The target is a barstar family protein from Oleidesulfovibrio. Its site combines an exposed strand, whose backbone offers hydrogen bonds, with helices bearing aromatic and acidic side chains.

Target sequence: MKDRQLLLFTDSSVHFCSKQSDIRDRYAESKVMETSFANVKSKLDLMIEIEKVMQFPDYFGRNWDALEECMQDMKWLPAKHYILIIHDAEDCWKNIPEVVYTLIEIWVDSALYWRKRETAFHLVFTV

Starting minibinder, 86 residues: MSEEELEDLLFEIAMSIILHVFAEHGLLKSPPISLQALTALAKVLVRHPENKEAIREALEENGYDDISDEFIDELIERYRRARAQL

Co-folded model of the target and the binder:
Amino acid sequence: MKDRQLLLFTDSSVHFCSKQSDIRDRYAESKVMETSFANVKSKLDLMIEIEKVMQFPDYFGRNWDALEECMQDMKWLPAKHYILIIHDAEDCWKNIPEVVYTLIEIWVDSALYWRKRETAFHLVFTV
Amino acid sequence: MSEEELEDLLFEIAMSIILHVFAEHGLLKSPPISLQALTALAKVLVRHPENKEAIREALEENGYDDISDEFIDELIERYRRARAQL
Repeated sequence: MKDRQLLLFTDSSVHFCSKQSDIRDRYAESKVMETSFANVKSKLDLMIEIEKVMQFPDYFGRNWDALEECMQDMKWLPAKHYILIIHDAEDCWKNIPEVVYTLIEIWVDSALYWRKRETAFHLVFTV
Repeated sequence: MSEEELEDLLFEIAMSIILHVFAEHGLLKSPPISLQALTALAKVLVRHPENKEAIREALEENGYDDISDEFIDELIERYRRARAQL
């Protein structure tokens, strides 16, 4: 079946996917960024983790406005499509849901920005 | 694909659609939706994909009492489109 194509061609930009999925094989023309939220316990931890995995420049201010600006820039990491895979987010979701949901909201807004430029921008939580 | 793999995929699709649509409508934090509630809604969408009343009842059980018919129609339509691509 064509289950692997579904993530790129759905209207959704935020996804749940099994940990054993072959998502990387599908997205050979995409920049695949992969990290774990196992040790993310605060907004600052989340900002640092995203900064590392998305290779944000040194001027990144570690606040929500700066996050959105960087996500809609990405000129330091040019790609046809972007996929961020986050493992082990369950405790983060349970303990700091407002922070996780703010990340998701910013991602959805950024994905709309990129869609207008014919670039896919997908966030994947593995379960 | 095995039947179990298909069921897992359909559940993942439903979870993804609900999360995305909630984000688009500003509902993720008013109140904050738990993973348990998101899972329950996804199960209803998979089991009853065109039953607006079942979907509304699940929303109400999880604290979403004033959801428009248009919101529910959007969930149903996105799920139907995604499934049709399988």

Nothing here is measured: structures and effects on binding are all predictions.

Initially, the binder's first helix lies along target Ser12 to Ser18, while the following loop and second helix reach target Tyr101 and Trp93. Each candidate makes replacements in the parent, the best binder so far, and is compared with it.

The first candidate is His20→Asp + Leu28→Phe + Leu41→Ile. Binder His20 hydrogen-bonds to target Ser13 and touches Ser12 and Val108; Leu28 meets target Tyr101 and Ile104; Leu41 has no lasting contact. Computed binding goes down sharply. Asp20 still makes hydrogen bonds but loses target Val108, and its charge may be unwelcome near target Asp11.

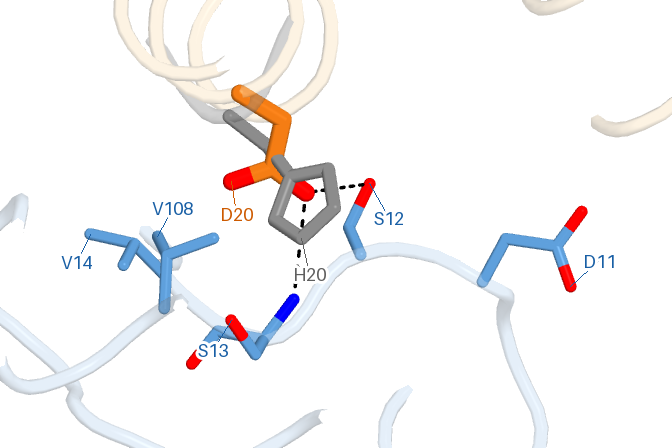
His20→Asp beside target Ser12, Ser13 and Val108, with the old side chain gray, the new one orange and target residues blue. In every panel, a dashed line is a polar contact in that particular model; the description keeps to bonds found in a majority of the models.

Next comes Glu12→Phe + Phe22→Tyr + Ile33→Pro. Binder Glu12 touches target Phe16 and Cys17 and bonds to the Ser18 backbone, Phe22 has no stable partner, and Ile33 holds target Tyr101. The candidate ranks better and becomes the parent. Phe12 trades the hydrogen bond for wider packing that reaches target Val127, Tyr22 meets target Tyr101, and the Pro33 backbone bonds to target Trp93 as well as Tyr101. Better coverage of nonpolar surface probably helps, though no single replacement can take the credit.

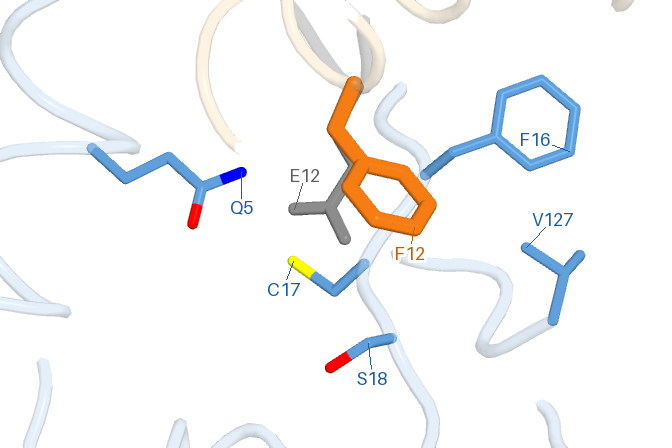
Glu12→Phe with target Phe16, Cys17, Ser18 and Val127.

In Leu9→Val + Pro33→Gly + Leu35→Phe, the proline changes along with two leucines: binder Leu9 grazes target Gln5, and Leu35 rests against target Phe16, Glu90 and Trp93. Predicted binding is reduced. Phe35 exchanges target Glu90 for Val127, while Gly33 keeps only the backbone bond to target Tyr101. Glycine may loosen a loop that proline holds in shape.

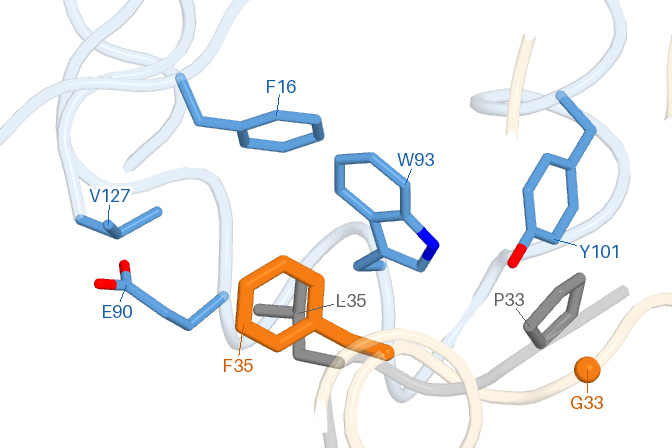
Leu35→Phe and Pro33→Gly near target Phe16, Trp93 and Tyr101.

Phe12→Met + Pro33→Leu + Leu38→Phe alters the ring beside the target strand, the loop proline, and binder Leu38, which touches target Phe16 and Trp93. The predicted effect is strongly negative. Met12 loses target Cys17 and Ser18, Leu33 loses the bond to target Trp93, and Phe38 loses target Phe16. These losses plausibly add up.

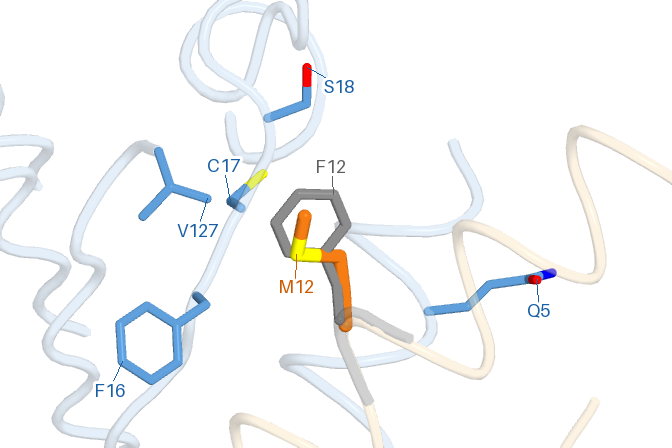
Phe12→Met beside target Phe16, Cys17, Ser18 and Val127.

Leu9→Trp + Ala23→Ser + Leu38→Ala changes binder residues touching, respectively, target Gln5, Glu105, and the Phe16 and Trp93 pair. This candidate ranks far worse. It cannot be placed reliably on the target, so there are no new contacts to explain the result.

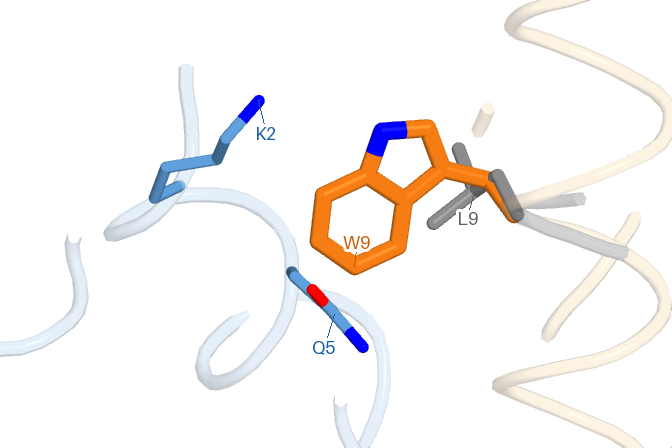
Leu9→Trp, laid onto the parent's pose, near target Lys2 and Gln5.

Pro33→Leu + Leu35→Trp revisits two binder residues that both contact target Trp93. The pair is predicted to be deleterious. Trp35 keeps the leucine's partners and adds target Val127, but Leu33 lacks the bond to target Trp93, which binder Leu38 also stops touching. The larger ring may displace its neighbor, or the loop may need proline.

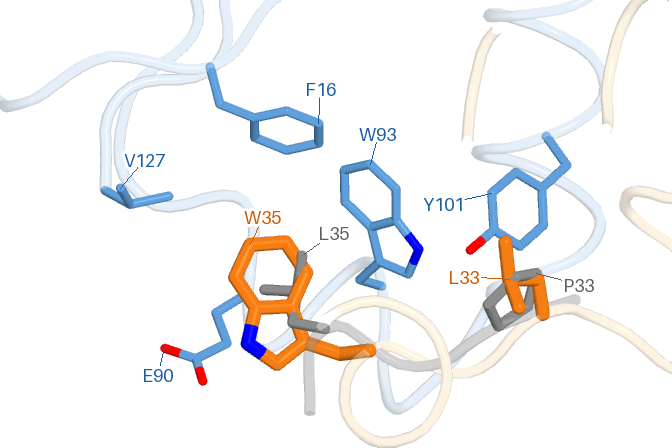
Leu35→Trp and Pro33→Leu with target Trp93, Tyr101 and Val127.

With His20→Ile + Gly26→Ser + Ala82→Arg, the main contact at stake is the histidine's bond to the target Ser13 backbone; binder Gly26 only brushes target Glu105, and Ala82 has no regular partner. Computed binding goes down steeply. Ile20 touches target Val14 and Phe16, the binder shifts, and its Ser16 loses a bond to the target Phe16 backbone. Isoleucine's side chain cannot hydrogen-bond, which may leave the helix poorly anchored.

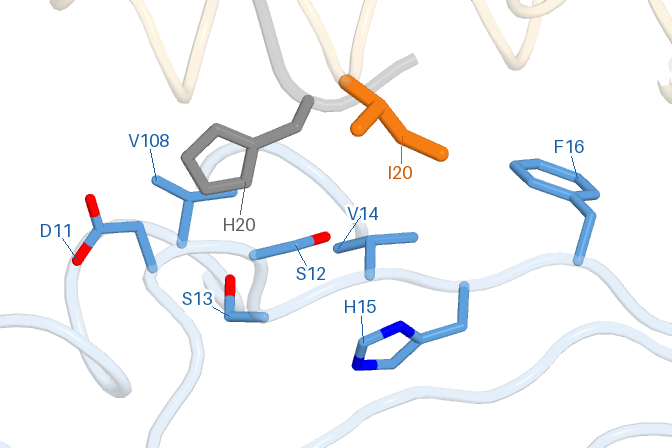
His20→Ile among target Ser13, Val14 and Phe16.

In Ile17→Leu + Pro32→Ile, binder Ile17 starts in faint contact with target Ser12, and Pro32 lies against target Pro97, Glu98 and Tyr101. The candidate ranks worse. Both new residues keep the same partners, so the contacts do not explain why.

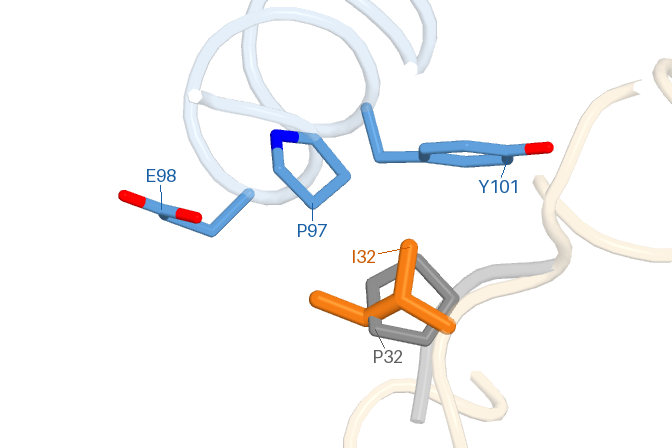
Pro32→Ile against target Pro97, Glu98 and Tyr101.

Tyr22→Phe + Pro33→Ser + Gln85→Leu replaces two binder residues that flank target Tyr101 and one that skims target Thr10. The predicted effect is negative. Phe22 no longer holds target Tyr101, and Ser33 lacks the bond to target Trp93. Both the tyrosine hydroxyl and the proline ring may help organize this region.

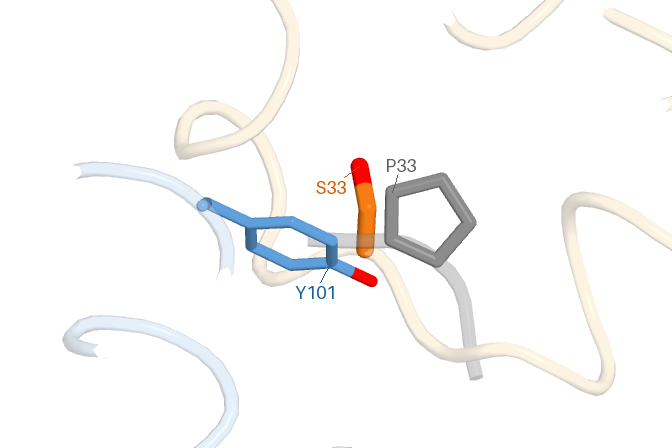
Pro33→Ser beside target Tyr101.

Now consider Leu19→Tyr + Tyr22→Phe + Arg81→Ile. Binder Leu19 nestles among target Val14, Phe16, Trp93, Tyr101 and Ile104, Tyr22 touches target Tyr101, and Arg81 forms a salt bridge with target Asp11. Predicted binding is greatly reduced. Tyr19 loses target Phe16 and Trp93, the other two positions lose their partners, and bonds to the target backbone disappear. Tyrosine may be too large for the leucine's pocket.

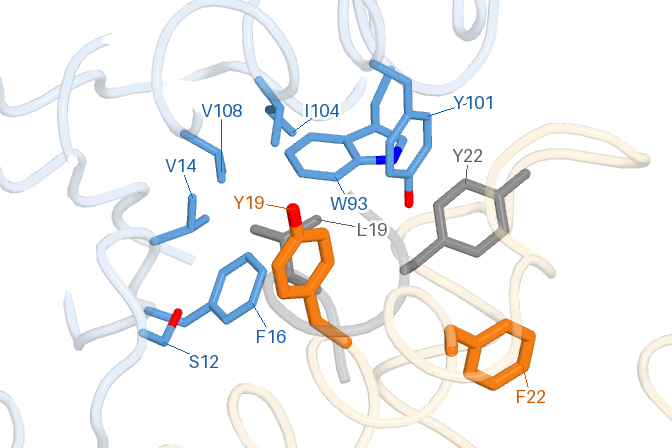
Leu19→Tyr and Tyr22→Phe with target Val14, Phe16, Trp93, Tyr101 and Ile104.

His20→Asn + Gly26→Lys returns to the histidine bonded to target Ser13 and the glycine near target Glu105. Computed binding goes up, and both replacements carry forward. Asn20 bonds to the backbone of target Ser13 and Val14, while Lys26 forms a salt bridge with target Asp109. A neutral amide can both donate and accept hydrogen bonds, and lysine complements an acidic helix; either or both could explain the gain.

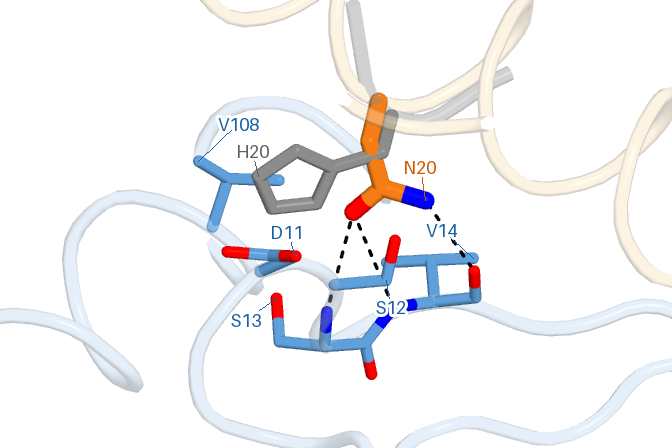
His20→Asn beside target Ser12, Ser13 and Val14.

In Leu28→Phe + Pro32→Leu + Leu38→Met, binder Leu28 initially grazes target Glu105, Pro32 covers target Pro97, Glu98 and Tyr101, and Leu38 meets target Phe16 and Trp93. The combination ranks worse. Met38 keeps its partners and Phe28 reaches target Tyr101, but Leu32 moves toward target Trp93 and Val100, and binder Pro33 lets go of target Tyr101. This suggests an unfavorable loop rearrangement.

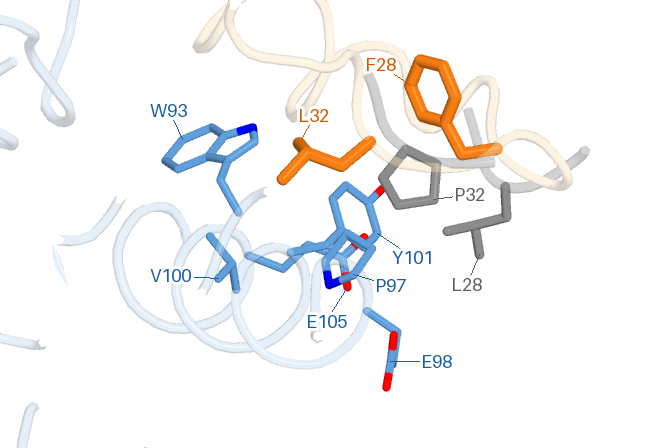
Pro32→Leu and Leu28→Phe near target Trp93, Pro97, Val100 and Tyr101.

Leu19→Val + Glu24→Asp + Pro32→Met changes the pocket leucine, a glutamate lightly touching target Asp11 and Val108, and the same proline. Predicted binding is reduced. Val19 misses target Trp93 and Tyr101, Met32 contacts both, and binder Pro33 loses its backbone bonds to them. Valine is probably too short, and the loop again appears displaced.

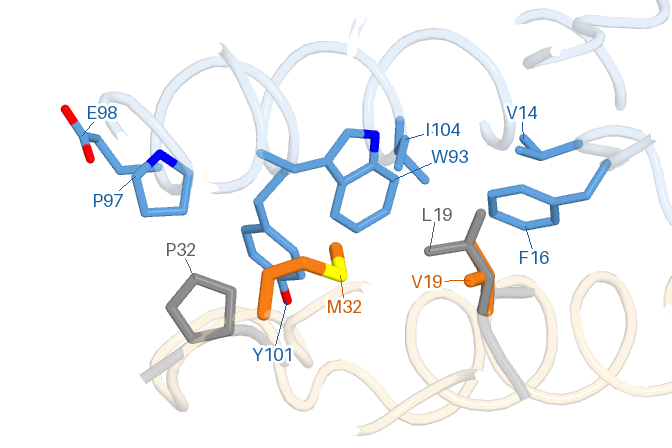
Leu19→Val and Pro32→Met with target Phe16, Trp93, Tyr101 and Ile104.

Ser16→Thr + Asn20→Asp alters the binder side chains that bond to the target backbone, serine at Phe16 and asparagine at Ser13 and Val14. It is predicted to be strongly deleterious. Thr16 bonds to target Val14 instead, Asp20 holds only target Ser12, and binder Arg81 loses its salt bridge. Aspartate lacks the amide's hydrogen-bond donor, which likely matters, although threonine may also contribute.

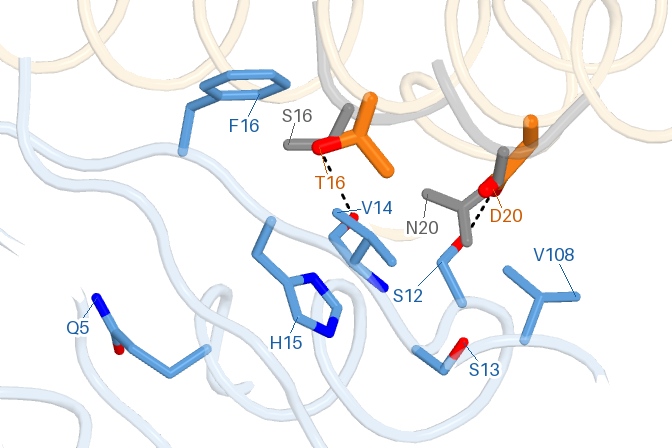
Ser16→Thr and Asn20→Asp along target Ser12 to Phe16.

Glu24→Gln + Leu35→Phe replaces the glutamate near target Asp11 and the leucine against target Phe16, Glu90 and Trp93. Computed binding goes down. Yet Gln24 gains a bond to the target Asp11 backbone, and Phe35 adds target Val127. The contacts do not account for the decline: touching more of the target need not help.

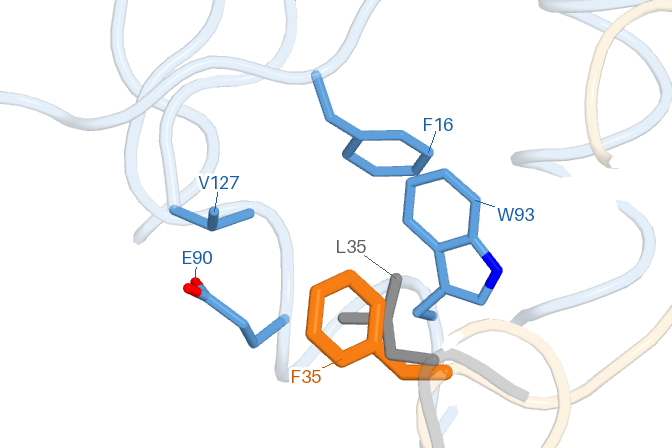
Leu35→Phe among target Phe16, Glu90, Trp93 and Val127.

Asp8→Glu + Arg47→Ala + Tyr64→Leu involves binder residues with no persistent target contact. Predicted binding is improved, and the replacements are kept. Glu8 just reaches target Ser18, Ala47 and Leu64 stay off the interface, and binder Lys26 gains a salt bridge with target Glu105. The benefit may be indirect, since the new residues' own contacts explain little.

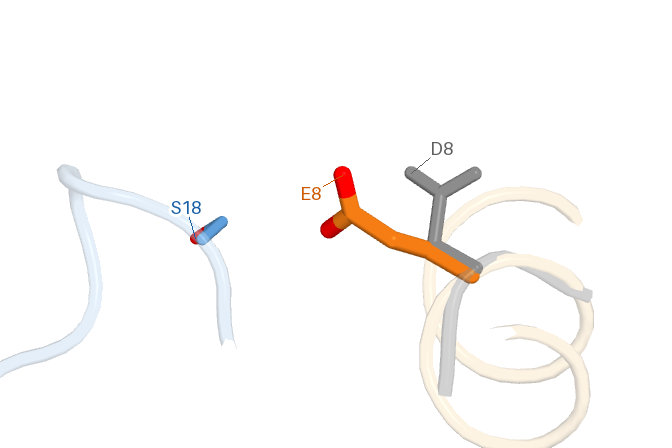
Asp8→Glu near target Ser18.

That candidate is the best overall, ranking far better than the start, with a confidently predicted interface. It carries Asp8→Glu + Glu12→Phe + His20→Asn + Phe22→Tyr + Gly26→Lys + Ile33→Pro + Arg47→Ala + Tyr64→Leu.

Final sequence: MSEEELEELLFFIAMSIILNVYAEHKLLKSPPPSLQALTALAKVLVAHPENKEAIREALEENGLDDISDEFIDELIERYRRARAQL

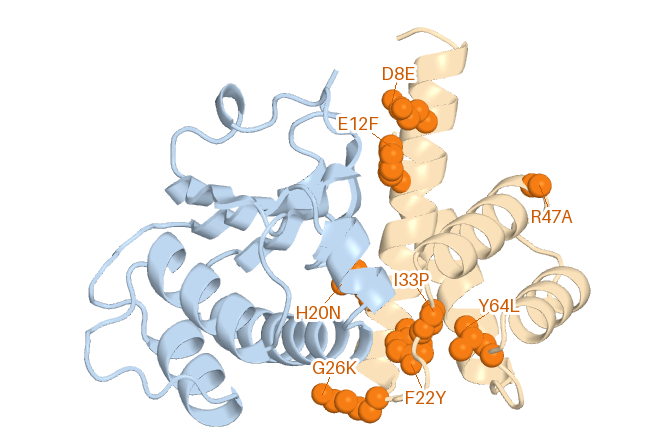
The final complex, with the target pale blue, the binder pale orange and side chains that differ from the start as orange spheres.

Against this target, the predictions favor a closely fitted nonpolar center: binder Phe12 and Met15 over target Phe16, and leucines at binder positions 19, 35 and 38 against target Phe16 and Trp93. Along the strand they favor small, neutral polar side chains, binder Ser16 and Asn20, that bond to the target backbone. Around target Tyr101 they prefer binder Tyr22, Pro32 and Pro33. At the edges they favor positive charge, with binder Lys26 facing target Glu105 and Asp109, and binder Arg81 facing target Asp11.

The predictions disfavor aspartate or isoleucine at binder position 20, resizing the central leucines, and giving up either proline at 32 or 33. Because every replacement comes with others, each of these preferences is an inference from combinations.